Target, a peptidase M60 domain-containing protein from Allacma fusca (possibly a single domain of it): MTPESYKVAVSEYISTGLDFNYWKSEPFLALMTYVQLQRAYGRTAFKQVFAKYRALPEEERPRNDQQKIDMWMTMFSRTVGEDLSSFLISWGHPVTDEARNSISDLPGSGLSMSDLLNH

Starting antibody Fv: VH: QVQLVQSGSELKKPGASVKVSCKASGYTEDEVVLHWVRQAPGQGLEWMGWIYTGIGLITYADDFKGRFVFSLDTSVSTAYLQISSLKAEDTAVYYCARIEVNKPSREYWGQGTLVTVSS VL: DIVMTQSPLSLPVTPGEPASISCKSSQSLKGRYSGPNFIAWYLQKPGQSPQLLIYWNSNLSSGVPDRFSGSGSGTDFTLKISRVEAEDVGVYYCKQKRYTRAFGQGTKLEIK

Co-folded model of the target and the binder:
Amino acid sequence: MTPESYKVAVSEYISTGLDFNYWKSEPFLALMTYVQLQRAYGRTAFKQVFAKYRALPEEERPRNDQQKIDMWMTMFSRTVGEDLSSFLISWGHPVTDEARNSISDLPGSGLSMSDLLNH
Amino acid sequence: QVQLVQSGSELKKPGASVKVSCKASGYTEDEVVLHWVRQAPGQGLEWMGWIYTGIGLITYADDFKGRFVFSLDTSVSTAYLQISSLKAEDTAVYYCARIEVNKPSREYWGQGTLVTVSS
Amino acid sequence: DIVMTQSPLSLPVTPGEPASISCKSSQSLKGRYSGPNFIAWYLQKPGQSPQLLIYWNSNLSSGVPDRFSGSGSGTDFTLKISRVEAEDVGVYYCKQKRYTRAFGQGTKLEIK
């Protein structure tokens, strides 16, 4: 993957208005989102998050798309110790204010989708 | 509840410049995509390009590369369209439009700014 | 570049009768993987800014009456009005949202 090709893909996404259904329909955008998280926090953070998901009691599992979106944000944030809500919002993820407030004790990550466009 | 308020109509002579403003009021958050759209009298809508507020990234439609410049002043939540070397065919209503991030059903359009270029 | 082609460009209609507007794109607007079709429809009433009617091909924007519907897939899309009312007069535009923006030419709906 070349820098020019991911800049083109991100620019196309921006022109949709950061439409989350577009993001979901384009696995390459998800890949780039997760590459930023891997570069910032390493593969161990992902393993820890997936282990937390596997350990969830049935009654705590997300039941709908909104709960899945919010839980991904809060669980990853708690795992790495930084508030990722602004980062995920920069990628067009529709996290709720309730979920953002639930992790407001964490320091901000400083990550943004736009960091890809500066390198 | 976001509102986009554009500057008033302009009457200009050929060769002059004009600067149209588009001020966002109400709640303004993180990164957004702002579009500019032109409509000449009796004609259809022409997309001119967008500006992404995260890092000021700009894309112009091919027909608008040159005399048309988008800019931002984030301190006052205002976007600008500047047109230099005005021609009679630049006579049109110019709109700004904003889509709330991840909510394509929430589009906000400015009221339009009529620019008239006449000798 | 993606070309959006609307037909007809002028549509006189008797009130109470249906209306149909076609929009064709030069490339598929369907998301590569399970996404919707990235097309929107707008109405510009005389003297007003454009207003969003339909997004993602078939979703009605808030406050839009259910006599409006959108359908189609890939490259061929249709806006339908089941029963035209006097307030529906104006110019209808399709717009693609999958690539760099493009509007159709517009369809002027008029009462006969």

The site spans the target's Ser11 to Pro27, where helical segments flank a loop at Gly17, Leu18 and Asp19. Beside it lie Ile89 to Val95 and Ser112 to Leu117. Numbering is sequential along each chain and follows no antibody scheme.

All structures and effects on binding here are computed predictions, not measurements. Each step alters the parent, meaning the best design so far. The first parent is the starting Fv, which has no reliable modelled position on the target.

## Step 1: light-chain Tyr99Leu

Predicted affinity following light-chain Tyr99Leu turns out lower. This CDR-L3 change trades an aromatic ring for a smaller aliphatic side chain. Neither version docks convincingly, so there are no trustworthy contacts to explain the difference. Tyr99 stays.

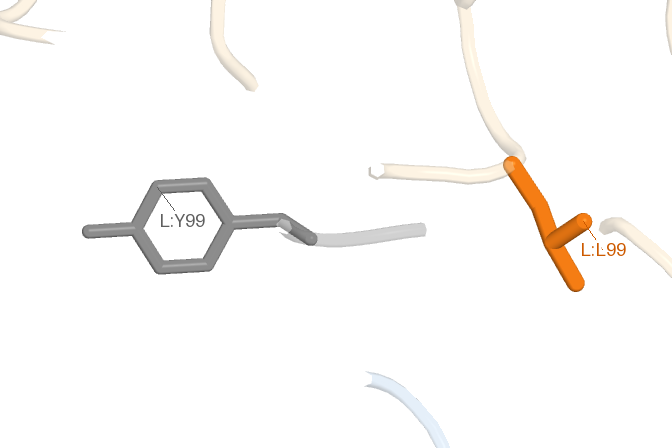
Light-chain Tyr99Leu, with the old binder laid onto the new pose, the old side chain gray and the new one orange; target residues, blue in these close-ups, are too distant to be drawn. The close-ups each come from a single predicted structure, whose polar contacts are dashed; the text counts only contacts that most of the models share.

## Step 2: heavy-chain Glu31Arg

Owing to heavy-chain Glu31Arg, the modelled complex strengthens greatly. The Fv now takes up a defined pose, with Arg31 in CDR-H1 resting against target Ile89. Arginine's long aliphatic stem can cover a hydrophobic side chain while its charge stays in solvent. That contact alone hardly explains so large a gain, and removing the negative charge may also matter. This variant becomes the parent.

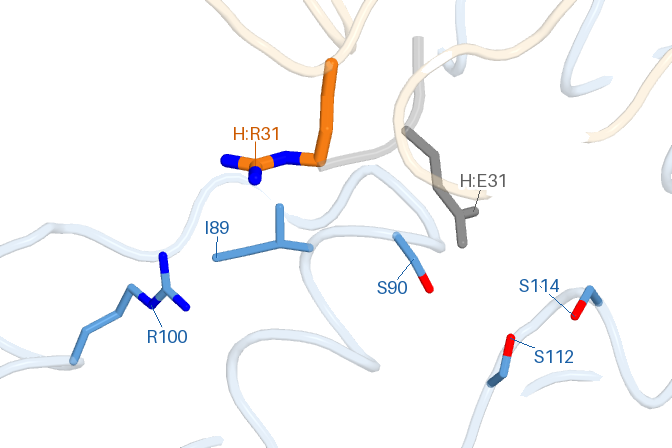
Heavy-chain Glu31Arg with target Ile89, Ser90, Arg100, Ser112 and Ser114.

## Step 3: heavy-chain Asn102Arg and Pro104Ser, light-chain Tyr33Leu

Taking heavy-chain Asn102Arg and Pro104Ser together with light-chain Tyr33Leu, predicted binding deteriorates sharply. In the parent, Asn102 in CDR-H3 pairs backbone to backbone with target Gly17 and Leu18, hydrogen-bonds to the Phe20 backbone and packs against that residue. Arg102 holds none of this.

Ser104 gains a hydrogen bond to target Asp19, which proline only grazed, and Leu33 keeps the tyrosine's contacts with target Ser25 and Pro27. Heavy-chain Tyr52 and Ile55 lose target Ser90 and Met113, respectively. Arg102 is the likeliest culprit, though the changes are not separated. All are dropped.

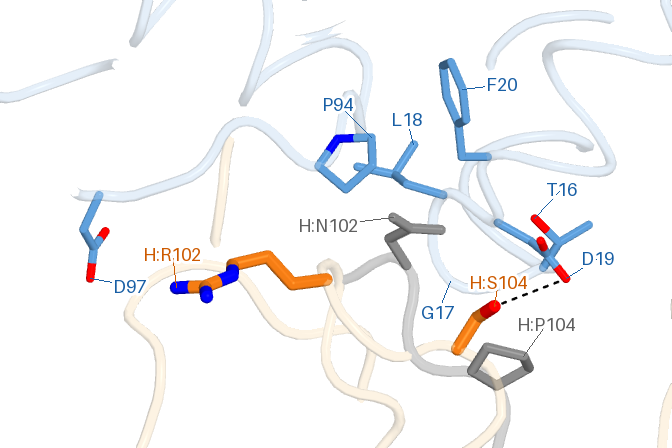
Heavy-chain Asn102Arg and Pro104Ser with the target's Thr16 to Phe20, Pro94 and Asp97.

## Step 4: heavy-chain Lys103Phe

The heavy-chain Lys103Phe variant is predicted to bind the target worse. Neither side chain at this CDR-H3 position makes lasting contact with the target. Yet heavy-chain Tyr52 again lets go of target Ser90, and Ile55 of target Met113, suggesting an indirect shift in how the heavy chain sits. The parent is unchanged.

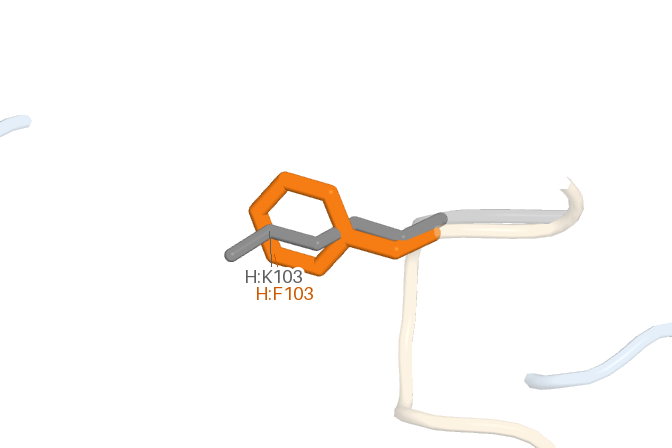
Heavy-chain Lys103Phe, with no target residue near enough to be drawn.

## Step 5: heavy-chain Arg31Tyr and Leu57Tyr, light-chain Tyr99Val

Computed affinity following heavy-chain Arg31Tyr and Leu57Tyr plus light-chain Tyr99Val comes out lower. Tyr31 still covers target Ile89 and adds Ser90. In CDR-H2, Tyr57 keeps target Leu117 but loses the leucine's contact with Ser114. Val99 touches target Glu12, as the tyrosine did.

Elsewhere, heavy-chain Asn102 loses its backbone bond to target Leu18, and the packing on target Ser90 by heavy-chain Tyr52 and on Met113 by Ile55 disappears. No single change can be blamed, and none is kept.

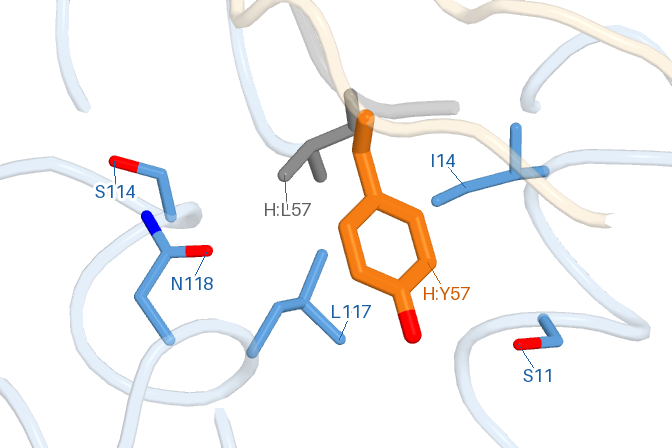
Heavy-chain Leu57Tyr with target Ser11, Ile14, Ser114, Leu117 and Asn118.

## Step 6: heavy-chain Asn102Gly

With heavy-chain Asn102Gly, the predicted complex weakens. Glycine preserves the backbone pairing with target Gly17 and Leu18, but both the hydrogen bond and the packing at Phe20 go. Heavy-chain Tyr52 also stops packing on target Ser90. Backbone pairing alone seems insufficient: asparagine's compact amide can reach a further backbone group, while glycine offers no side chain and makes the loop more flexible. Asn102 stays.

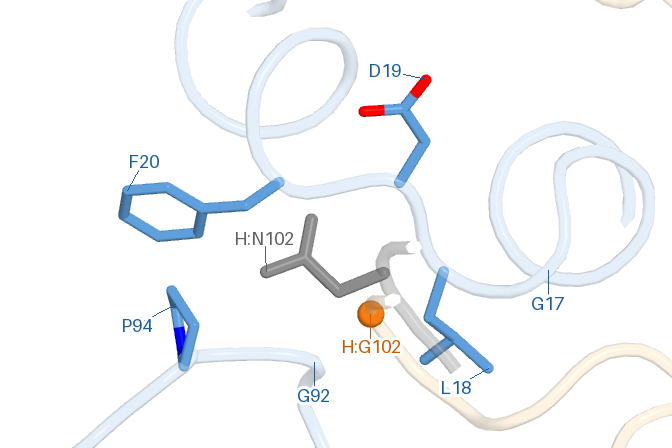
Heavy-chain Asn102Gly with the target's Gly17 to Phe20, Gly92 and Pro94.

## Step 7: light-chain Arg101Pro

The takeaway for light-chain Arg101Pro is that predicted binding improves. Arg101 in CDR-L3 packed against target Ser15 and hydrogen-bonded to its backbone. Proline gives up the bond but keeps the packing, and light-chain Lys97 now leans on target Thr16. The ring may restrain the loop in a shape that suits this helix, repaying the lost bond. Pro101 joins the parent.

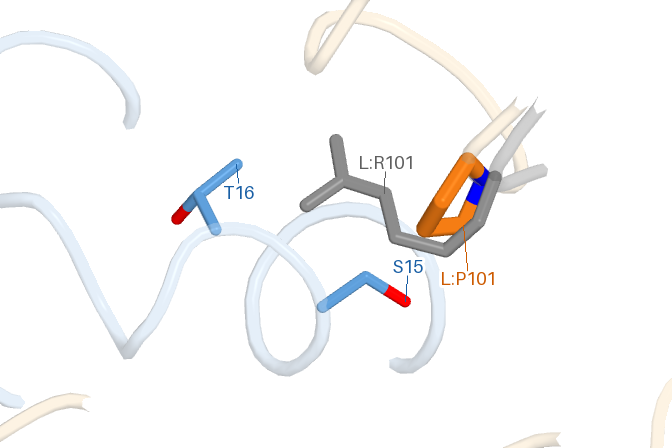
Light-chain Arg101Pro with target Ser15 and Thr16.

## Step 8: light-chain Tyr99Leu

On this parent, the light-chain Tyr99Leu variant is expected to bind worse. Both side chains lie against target Glu12, so the visible costs are elsewhere. Heavy-chain His35 loses its hydrogen bond and packing at target Ser15, and light-chain Phe38 leaves target Asn21, although heavy-chain Ile55 picks up target Ser114. The broad ring may help seat the Fv in a way leucine cannot. Tyr99 is retained.

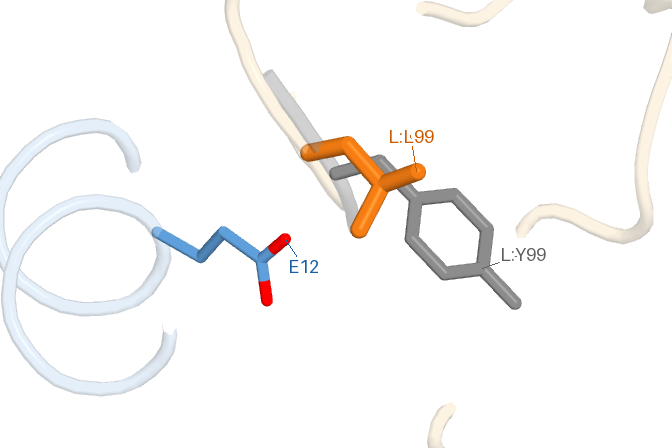
Light-chain Tyr99Leu with target Glu12.

## Step 9: light-chain Arg98Asn

Modelled affinity following light-chain Arg98Asn turns out lower. Arg98 in CDR-L3 packs on target Tyr22 and forms a salt bridge with Glu26. The short, neutral asparagine does neither, keeping only the hydrogen bond from its backbone to Tyr22.

Backbone bonds from heavy-chain Asn102 to target Leu18 and from light-chain Arg32 to target Ser25 also go. New light-chain contacts, Phe38 with target Asp19 and Thr100 with target Glu12, do not compensate. Reach and positive charge both seem useful here, and Arg98 stays.

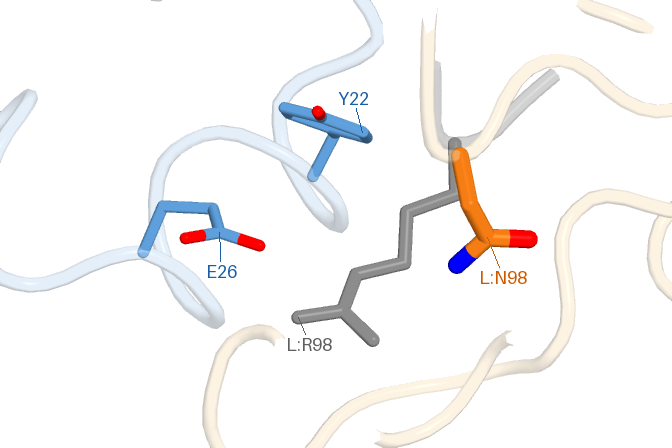
Light-chain Arg98Asn with target Tyr22 and Glu26.

## Step 10: heavy-chain Val101Ser

After heavy-chain Val101Ser, the modelled complex stays about as strong as before. Val101 in CDR-H3 packs against target Leu18, whereas serine only skims Gly17, Leu18 and Gly92. The neighbours appear to compensate: heavy-chain Val33 takes up target Leu18, heavy-chain Asn102 trades target Phe20 for Pro94, and light-chain Arg98 adds a hydrogen bond to target Tyr22. With no clear gain, the parent keeps valine.

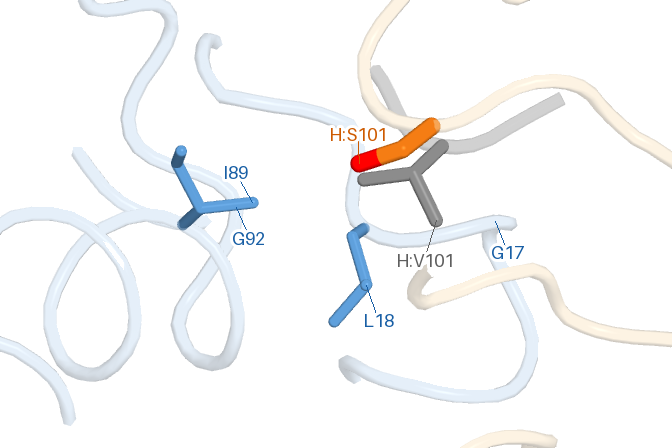
Heavy-chain Val101Ser with target Gly17, Leu18, Ile89 and Gly92.

## Step 11: light-chain Ser34Arg

For light-chain Ser34Arg, predicted binding holds steady. Neither residue at this CDR-L1 position engages the target consistently, so the added length and charge probably just meet solvent. The change is not carried forward.

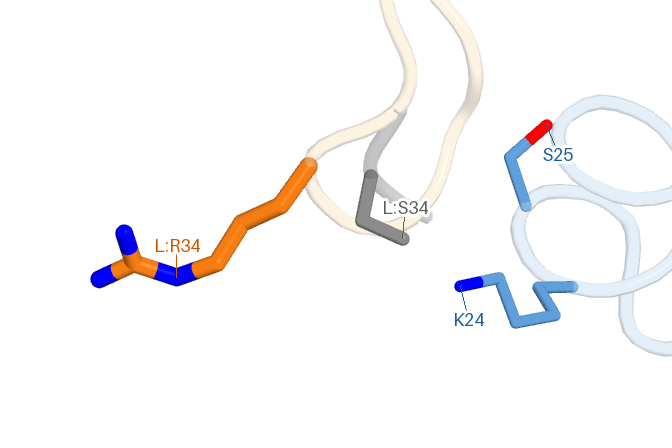
Light-chain Ser34Arg with target Lys24 and Ser25.

## Step 12: heavy-chain Gly54Leu and Lys103Phe, light-chain Gly31Val

The variant combining heavy-chain Gly54Leu and Lys103Phe with light-chain Gly31Val is predicted to bind better. Leu54 in CDR-H2 packs against target Ile89 and Ser90, where glycine had no stable contact. Val31 in CDR-L1 settles on target Tyr22, where glycine only brushed Ser25 and Glu26. Phe103 remains out of contact.

In the heavy chain, Arg31 renews its contact with target Ile89 and Asn102 bonds to the target's Gly92 backbone, while Val33 loses target Gly17 and His35 loses target Ser15. Light-chain Phe38 gains target Thr16.

Covering hydrophobic target surface from former glycine positions is a plausible explanation, especially since Lys103Phe alone was unfavorable on an earlier parent. Neither glycine replacement is tested alone, however. All three changes enter the parent.

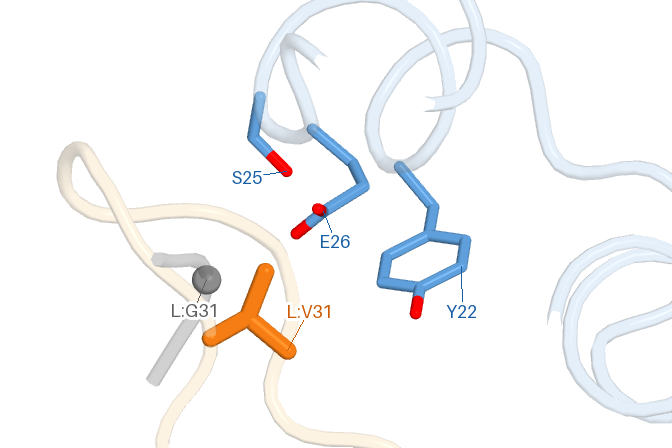
Light-chain Gly31Val with target Tyr22, Ser25 and Glu26.

## Step 13: heavy-chain Asn102Gly

Predicted affinity following heavy-chain Asn102Gly on this parent is much lower. Asn102 now bonds to the backbones of target Phe20 and Gly92, bridging two segments distant in sequence, besides pairing with Gly17. Glycine pairs with Gly17 and Leu18 but cannot make that bridge, which may explain why the penalty exceeds that in step 6.

Light-chain Val31, Phe38 and Lys97 lose packing on target Tyr22, Thr16 and Ser15, respectively. Heavy-chain Val33 and Trp50 gain some packing, but heavy-chain Arg31 ends up near the like charge of target Arg100. Asparagine is kept.

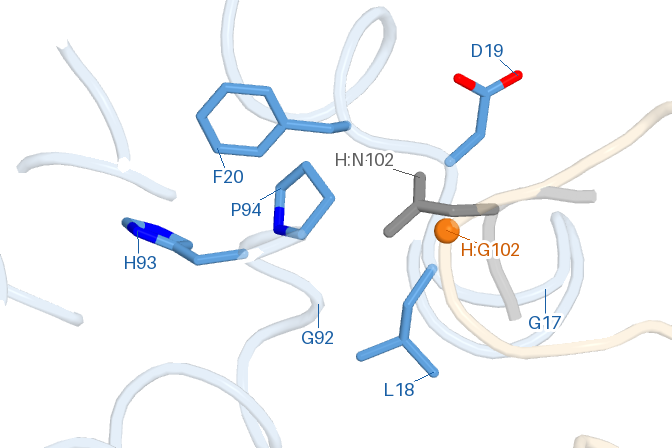
Heavy-chain Asn102Gly with the target's Gly17 to Phe20 and Gly92 to Pro94.

## Step 14: heavy-chain Val101Leu, light-chain Pro36His and Phe38Ile

With heavy-chain Val101Leu and light-chain Pro36His and Phe38Ile, the computed complex weakens severely. In the parent, Val101 sits on target Leu18, while in CDR-L1 Pro36 meets target Asn21 and Phe38 spans target Thr16, Asp19 and Tyr22. The variant no longer docks reliably, so its contacts cannot be read. Crowding at 101, a looser loop at 36 or the missing ring at 38 could each contribute. The parent stands.

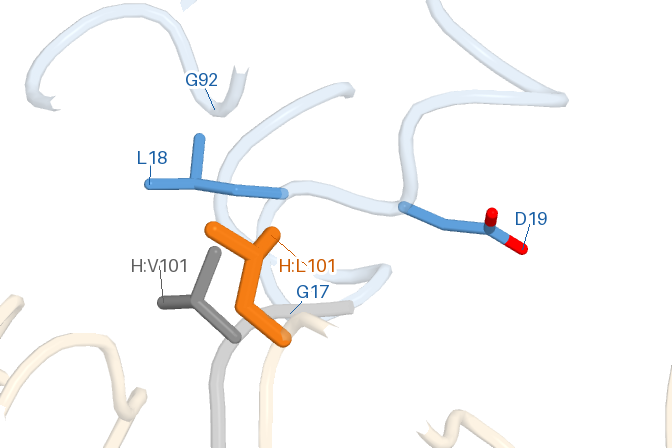
Heavy-chain Val101Leu with target Gly17, Leu18, Asp19 and Gly92.

## Step 15: light-chain Gly35Tyr

The takeaway for light-chain Gly35Tyr is that predicted binding deteriorates badly. Gly35 hardly reaches target Ser25. Tyrosine packs on target Asn21, but light-chain Pro36 loses that same contact. This exchange does not account for so large a drop; perhaps CDR-L1 needs glycine's backbone freedom or has no room for a ring. Gly35 stays.

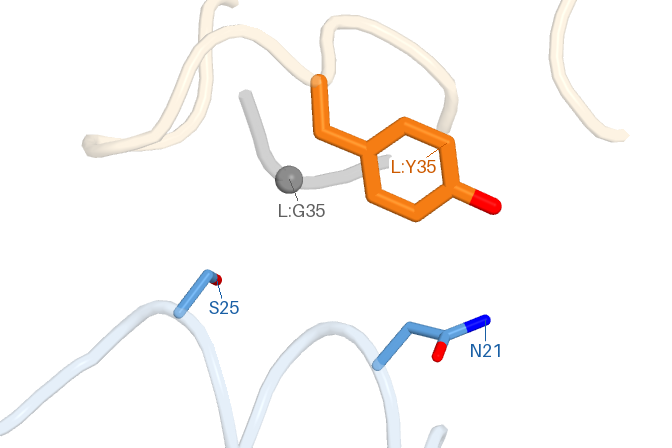
Light-chain Gly35Tyr with target Asn21 and Ser25.

## Step 16: light-chain Pro36Met

The light-chain Pro36Met variant is expected to bind the target worse. Methionine still touches target Asn21, but heavy-chain Asn102 loses its bond to target Gly92, and light-chain Lys97 loses its packing on target Ser15 and its bond to Thr16. Extra heavy-chain packing by Val33, Trp50 and Asn102 does not make up for this. Proline probably contributes by shaping CDR-L1, and it remains.

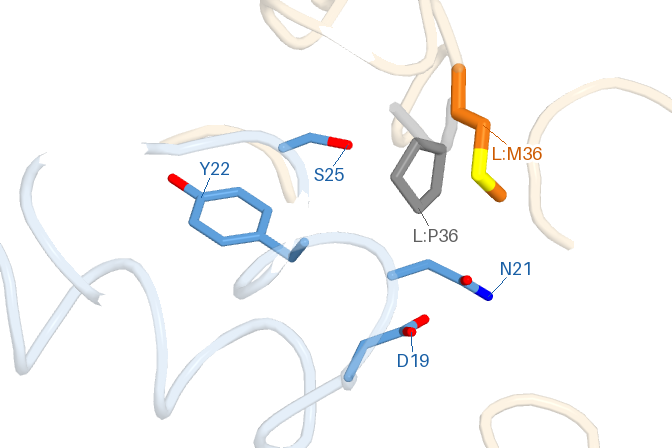
Light-chain Pro36Met with target Asp19, Asn21, Tyr22 and Ser25.

## Step 17: heavy-chain Leu57Phe

Computed affinity following heavy-chain Leu57Phe is essentially unchanged. Phenylalanine keeps leucine's contact with target Leu117 and extends to Ile14. Heavy-chain Trp50, Ile55 and Asn102 also gain contacts with target Ser15, Ser114 and Leu18, respectively. These additions bring no clear benefit, suggesting that leucine already serves this hydrophobic patch adequately. Leu57 stays.

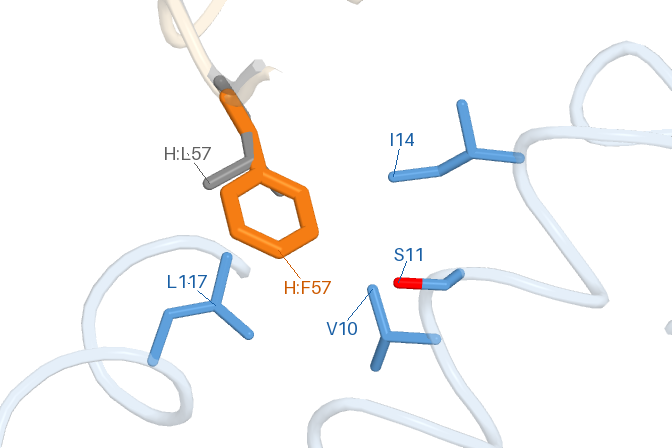
Heavy-chain Leu57Phe with target Val10, Ser11, Ile14 and Leu117.

## The best design

The best design comes from step 12. It carries heavy-chain Glu31Arg, Gly54Leu and Lys103Phe with light-chain Gly31Val and Arg101Pro. Its interface is confidently modelled, and it is predicted to bind far better than the starting Fv.

Its sequence: VH: QVQLVQSGSELKKPGASVKVSCKASGYTEDRVVLHWVRQAPGQGLEWMGWIYTLIGLITYADDFKGRFVFSLDTSVSTAYLQISSLKAEDTAVYYCARIEVNFPSREYWGQGTLVTVSS VL: DIVMTQSPLSLPVTPGEPASISCKSSQSLKVRYSGPNFIAWYLQKPGQSPQLLIYWNSNLSSGVPDRFSGSGSGTDFTLKISRVEAEDVGVYYCKQKRYTPAFGQGTKLEIK

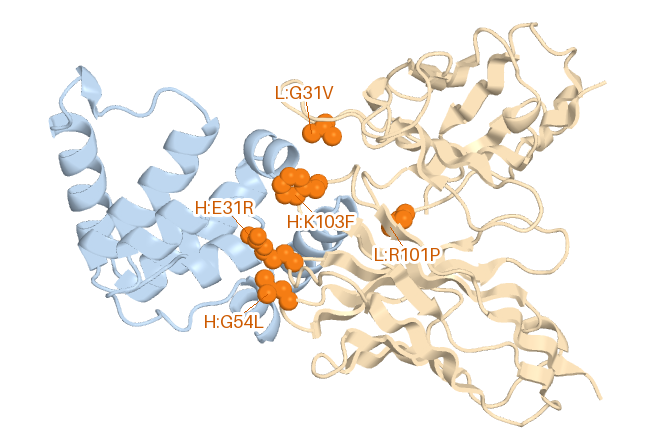
The whole final complex, with the target pale blue, the binder pale orange and the side chains that differ from the start as orange spheres.

## What this target wants

At the centre, the predictions favor asparagine at heavy-chain 102, bonding to the backbones of target Gly17, Phe20 and Gly92. Around it, they favor nonpolar cover from the heavy chain: Val33, Trp50 and Tyr52 on target Ile14, Tyr52 and Val101 on target Leu18, Arg31 and Leu54 on target Ile89, and Leu57 on target Leu117. Serine at 101 and phenylalanine at 57 are tolerated without gain.

In the light chain, they favor a long, positive side chain at 98, where arginine lies on target Tyr22 and reaches a glutamate, Glu26 earlier and Glu12 in the best design. Tyrosine at 99 is preferred against target Glu12, and proline at 101 against Ser15. Val31 and Phe38 also meet target Tyr22, while Lys97 and Trp56 hydrogen-bond to target Thr16 and Asp19, respectively.

The predictions argue against glutamate at heavy-chain 31, glycine and probably arginine at heavy-chain 102, leucine at light-chain 99 and a short, neutral residue at light-chain 98. They also favor leaving light-chain Gly35 and Pro36 alone, since larger side chains there touch the target yet lower the expected affinity.